# Editing a minibinder against a tRNA-intron lyase

The target is the tRNA-intron lyase of *Nosema bombycis*, or possibly one domain of it: MVSLKSYAESLGFFVSDGFKYGVDLLLYTDHPSKVHSKYALLLDRNQSFFEIVAIQRVCCSVNKRLIFVKENEGKYEFYWIRRSINLNKKWDE

The starting design is a 93-residue minibinder: NKKKRNYLYPYLELVKRFINEVLGDVKDPEAKEIKKELIEQAKKLKKAIKDPDASEDEIKKIIRKMDRLKLRVAKLLGIPDLDPLEFEPVNLN

The site has two parts. A target helix displays the hydrophobic F49, F50 and V53, with R57 further along, and faces the binder's first helix and a loop. Nearby, a target strand running from F78 to R83 pairs with the binder's tail through backbone hydrogen bonds.

Every structure and binding effect described here is a computed prediction, with no measurement behind it. Each mutant is built on the running best and compared with it, and all edits are to the binder.

## Mutant 1: R68→K/F87→W

With R68→K/F87→W, computed binding goes down sharply. Binder R68 originally lies against target W91, and binder F87 against target F68, Y79 and I81. Tryptophan may be too bulky there, but the model finds no reliable placement for this mutant, so the cause stays open.

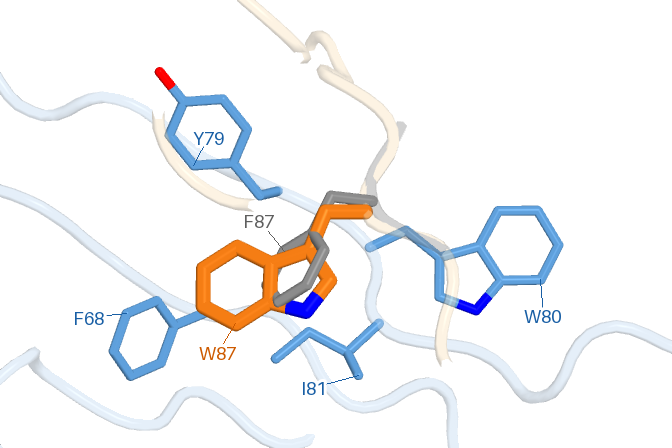
F87→W beside target F68, Y79, W80 and I81, with the old side chain gray, the new one orange and target residues blue. These views use one predicted model apiece and draw its polar contacts as dashes; only those that persist from model to model count as bonds in the text.

## Mutant 2: P84→L

P84→L comes out ahead in the prediction and becomes the running best. Like the proline, the leucine hydrogen-bonds to target S84 backbone to backbone and rests on target L87. Next door, binder D83 gains a salt bridge to target R57 and contact with V53. Removing proline's rigid ring may let the loop settle more comfortably.

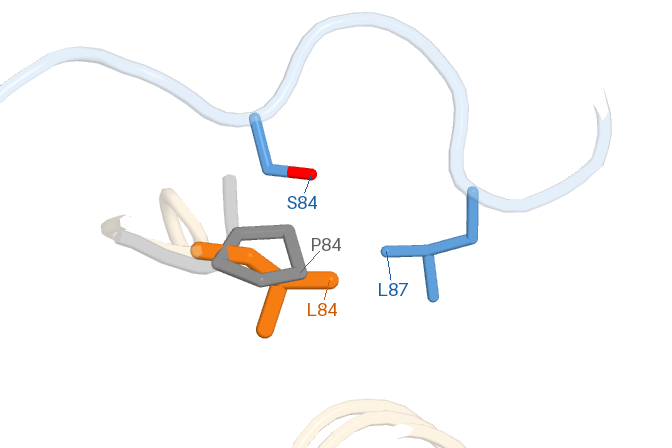
P84→L with target S84 and L87.

## Mutant 3: D81→N/E88→Y/L92→V

D81→N/E88→Y/L92→V is expected to be a much weaker binder. Position 81 keeps its backbone hydrogen bond to target R57, and the valine trades target F13 for L11. Tyrosine at 88 touches target R82 but cannot form a salt bridge, and binder E86 loses its own bridge to that arginine. Lost charge pairing is a plausible cause.

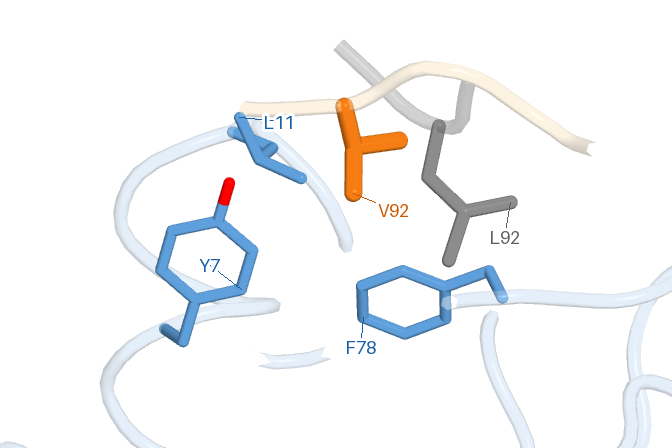
L92→V near target Y7, L11 and F78, with the old binder laid onto the new pose.

## Mutant 4: D83→N

D83→N sends computed binding far down. The aspartate, in the loop before the binder's strand, forms salt bridges with target R57 and R83 and touches V53. Asparagine is nearly the same shape but neutral, and it keeps no lasting hold on the target. This single edit suggests that the negative charge matters.

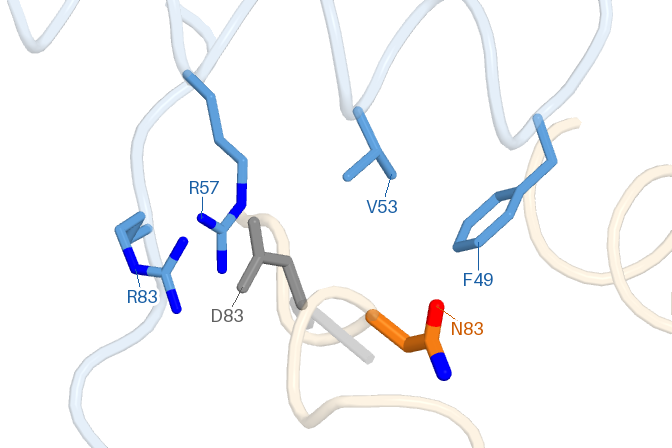
D83→N among target F49, V53, R57 and R83.

## Mutant 5: P89→S/L92→F

P89→S/L92→F is more likely to bind, by the model, and both edits carry forward. Serine keeps the proline's contact with target Y79. Phenylalanine retains target F13 and F78 and also reaches L11, Y39 and I67. Fuller hydrophobic packing could help, as could a strand freed of proline, and this pair cannot separate the two.

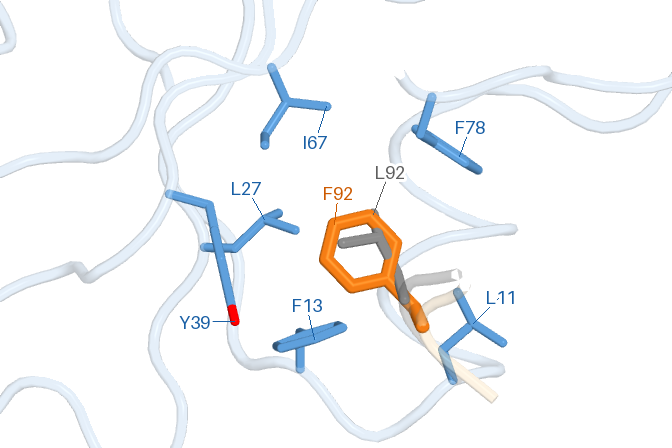
L92→F with target L11, F13, L27, Y39, I67 and F78.

## Mutant 6: R64→P/L85→A

The prediction puts R64→P/L85→A far behind. Binder L85 sits on target V53 and I81, linking the helix and strand parts of the site, whereas alanine only grazes I81 and R82. Position 64 makes no sustained target contact either way, but proline could disrupt the binder's third helix. Either edit might be responsible.

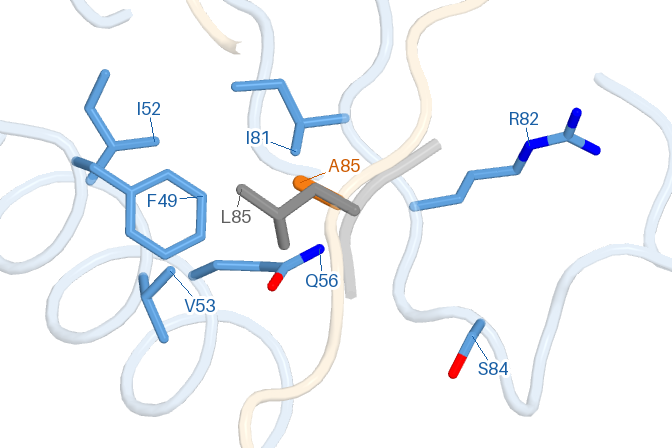
L85→A with target F49, I52, V53, Q56, I81, R82 and S84.

## Mutant 7: N6→S/P10→V/L85→F

N6→S/P10→V/L85→F leaves computed binding about level, and the running best stays. Serine hydrogen-bonds to target Y79, valine adds target F68, and phenylalanine spreads onto target F49, Q56 and R83. Meanwhile binder L14 leaves target F49, and binder R17 loses its hydrogen bond to target N46. Gains and losses may cancel.

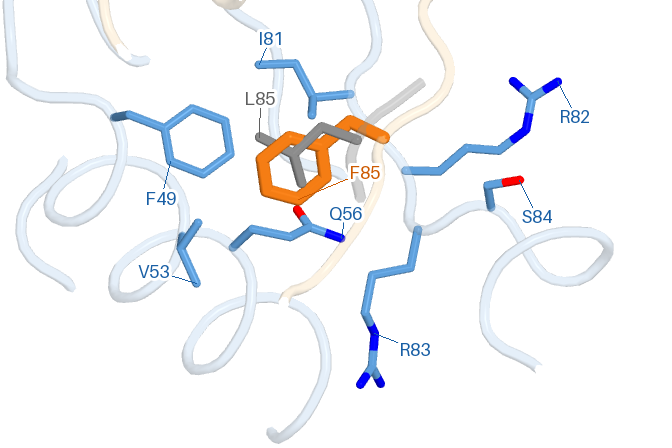
L85→F with target F49, V53, Q56, I81, R82, R83 and S84.

## Mutant 8: E13→H/L84→W/E88→W

By the model, E13→H/L84→W/E88→W is much less likely to bind. The edits remove the glutamates that pair with target K70 and R82, and put large rings in and beside the binder's strand. Both charge and bulk are suspects, but the predicted complex is too uncertain to show new contacts.

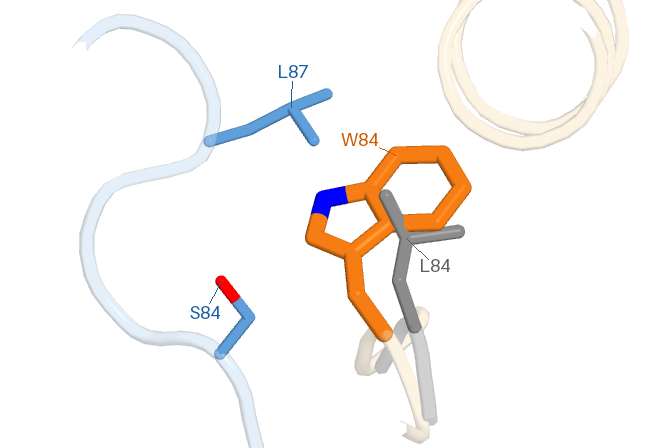
L84→W beside target S84 and L87.

## Mutant 9: D83→V

D83→V comes out behind in the prediction. Valine still leans on target R83, but the salt bridges to R57 and R83 disappear, along with contact with V53. The drop is smaller than asparagine's, though measured against a newer running best. Hydrophobic contact apparently makes an incomplete substitute for charge here.

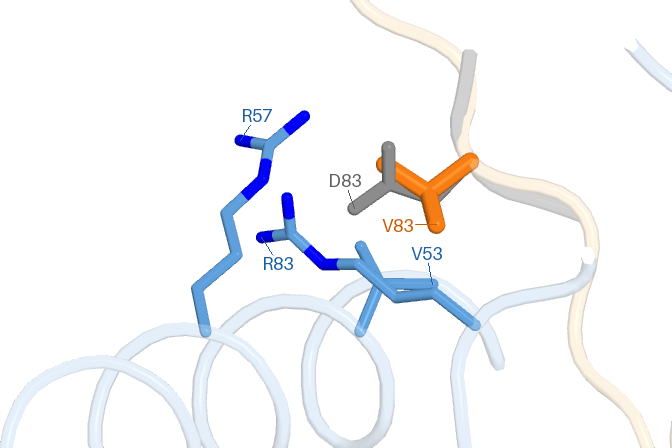
D83→V with target V53, R57 and R83.

## Mutant 10: E13→N/E88→K

Computed binding goes down with E13→N/E88→K. Asparagine gives up the salt bridge to target K70 and merely brushes D44. Lysine preserves the backbone hydrogen bond to target W80, but loses the packing on it and the salt bridge to R82. A positive charge probably suits that arginine poorly, though the edits' effects are entangled.

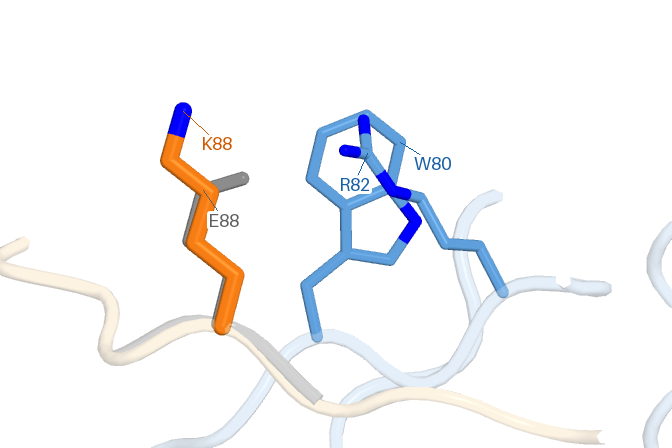
E88→K beside target W80 and R82.

## Mutant 11: Y7→R/D83→L/F87→V

Y7→R/D83→L/F87→V falls far behind in the prediction. Arginine scarcely meets target Y79, where the tyrosine rested, and valine shifts from target I81 to Y79. Leucine at 83 settles on target F49, F50 and V53, with no salt bridges. That fits the other replacements of D83, although the accompanying edits may add to the loss.

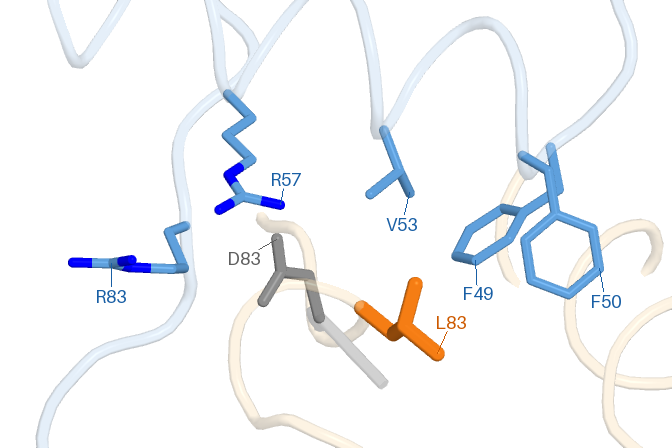
D83→L with target F49, F50, V53, R57 and R83.

## Mutant 12: E21→A/L84→P/L85→F

E21→A/L84→P/L85→F is expected to be a weaker binder. Binder E21 hydrogen-bonds to the backbone of target F49 and F50, the kind of contact an acid often makes at the start of a helix. Alanine keeps only the packing on F50. Position 84 regains the proline that fared worse earlier, and the broad contacts of binder F85 seem unable to compensate.

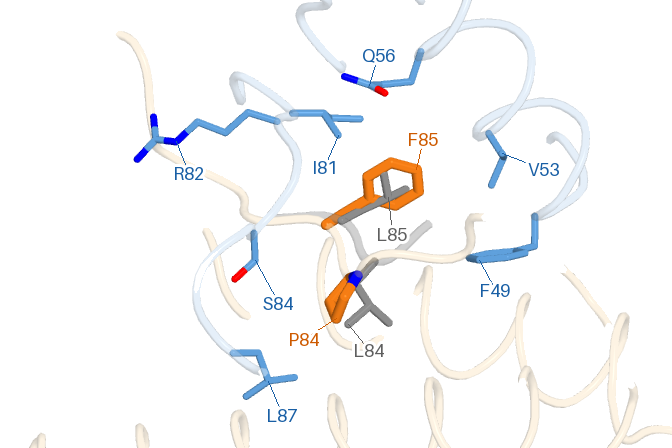
L85→F and L84→P with target F49, V53, Q56, I81, R82, S84 and L87.

## Mutant 13: Y7→D/E13→K

Y7→D/E13→K brings a steep drop in computed binding. Aspartate removes the ring that lies on target Y79. Lysine at 13 might suit target D44, but it would face a like charge in K70, the glutamate's former partner. No trustworthy complex emerges to test either idea.

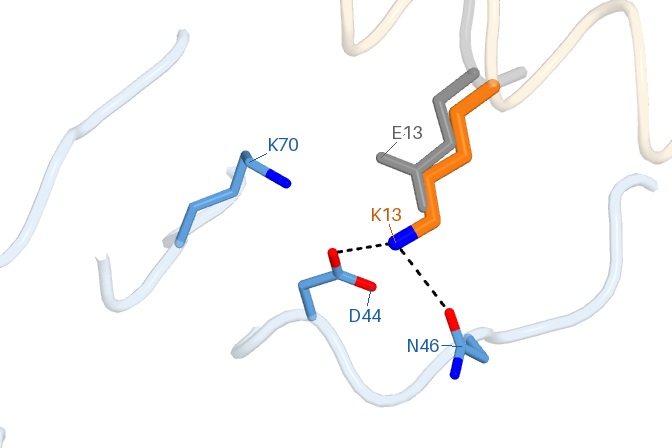
E13→K near target D44, N46 and K70.

## Mutant 14: N6→W/P10→W/R17→Y

The model rates N6→W/P10→W/R17→Y far less likely to bind and cannot dock it convincingly. Binder R17 forms a salt bridge with target D44 and hydrogen bonds with N46 and the backbone of Q47, a network tyrosine is unlikely to reproduce. The tryptophans may also crowd the first helix where it passes target Y79.

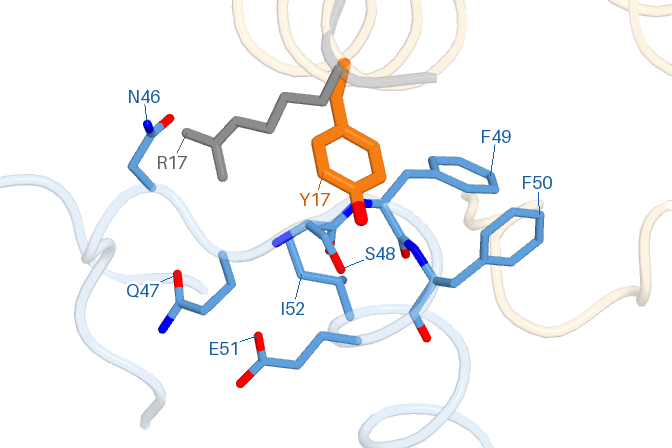
R17→Y by target N46 through I52, with the mutant laid onto the earlier design's pose.

## Mutant 15: K60→E/E88→D

K60→E/E88→D lowers computed binding. Position 60, in the third helix, has no regular target partner before or after. The shorter aspartate keeps the salt bridge to target R82 and the backbone bond to W80, but stops packing on W80, while binder S89 slips off target Y79. These modest changes do not clearly explain the result.

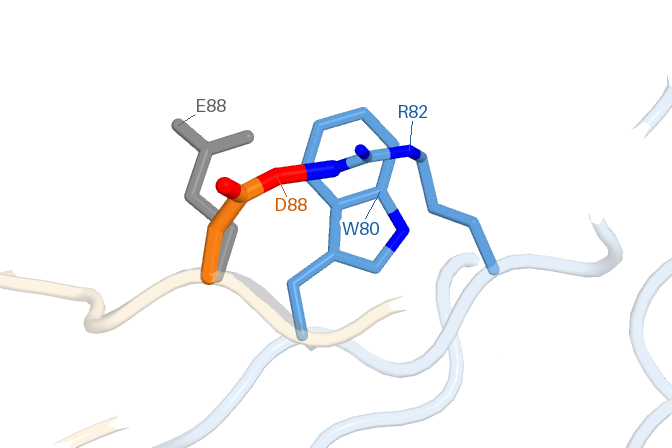
E88→D beside target W80 and R82.

## Mutant 16: L82→F/L84→N/F92→L

Computed binding goes up with L82→F/L84→N/F92→L, making it the running best. Phenylalanine at 82 takes over the contacts with target F49 and F50, and binder F18 now reaches F50 too. Asparagine keeps the backbone bond to target S84. Leucine at 92 retreats to target F13 and F78, and binder D83 loses target R57 but holds R83. A tighter aromatic cluster may explain the gain, though no edit is isolated.

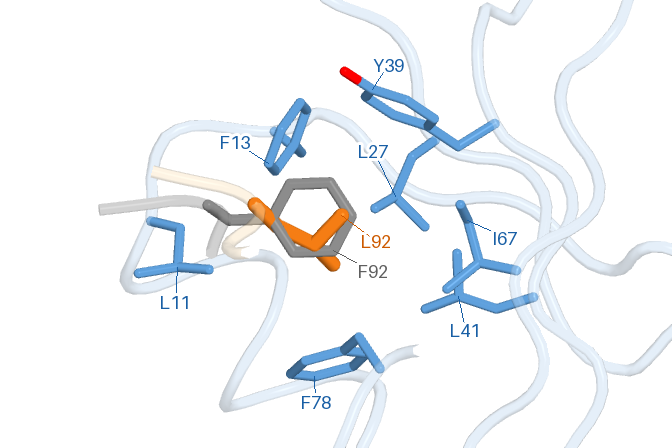
F92→L with target L11, F13, L27, Y39, L41, I67 and F78.

## The overall best

Mutant 16 is the overall best, with a confidently modelled interface and computed binding far above the start. Its net edits are L82→F/P84→N/P89→S.

Its sequence is: NKKKRNYLYPYLELVKRFINEVLGDVKDPEAKEIKKELIEQAKKLKKAIKDPDASEDEIKKIIRKMDRLKLRVAKLLGIPDFDNLEFESVNLN

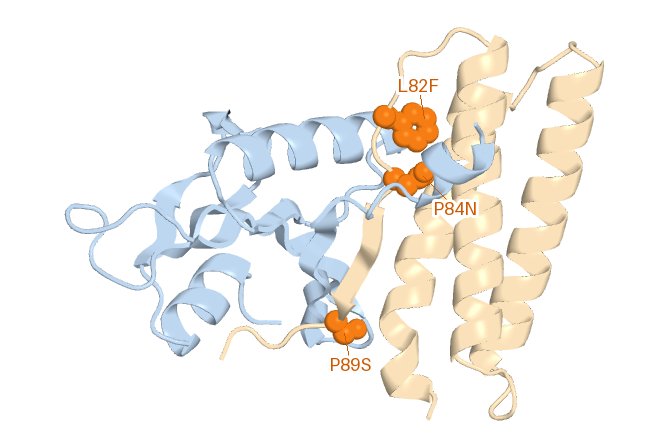
The final complex, with the target pale blue, the binder pale orange and side chains that differ from the start as orange spheres.

## What this target wants

The predictions favor hydrophobic cover for target F49 and F50, supplied by binder L14, F18, V22, I79 and F82. They also favor a tail whose positions 84, 86, 88 and 90 pair with the target's backbone. Along it, sizeable hydrophobic side chains at 85 and 87 cover target I81, and one at 92 meets target F13 and F78, where leucine is enough.

Acids are favored opposite the target's arginines. Binder D83, paired with target R83, has the clearest support, since single replacements lower computed binding. Binder E86 and E88 both engage target R82. On the first helix, the preferred designs keep E13, R17 and E21, although these, like E88, are only ever edited alongside other positions.

The predictions argue against neutralizing D83 or keeping proline at 84. More tentatively, they disfavor shrinking L85, reversing interface charges and adding tryptophans to the contact surface. Extra contacts alone do not reliably raise computed binding.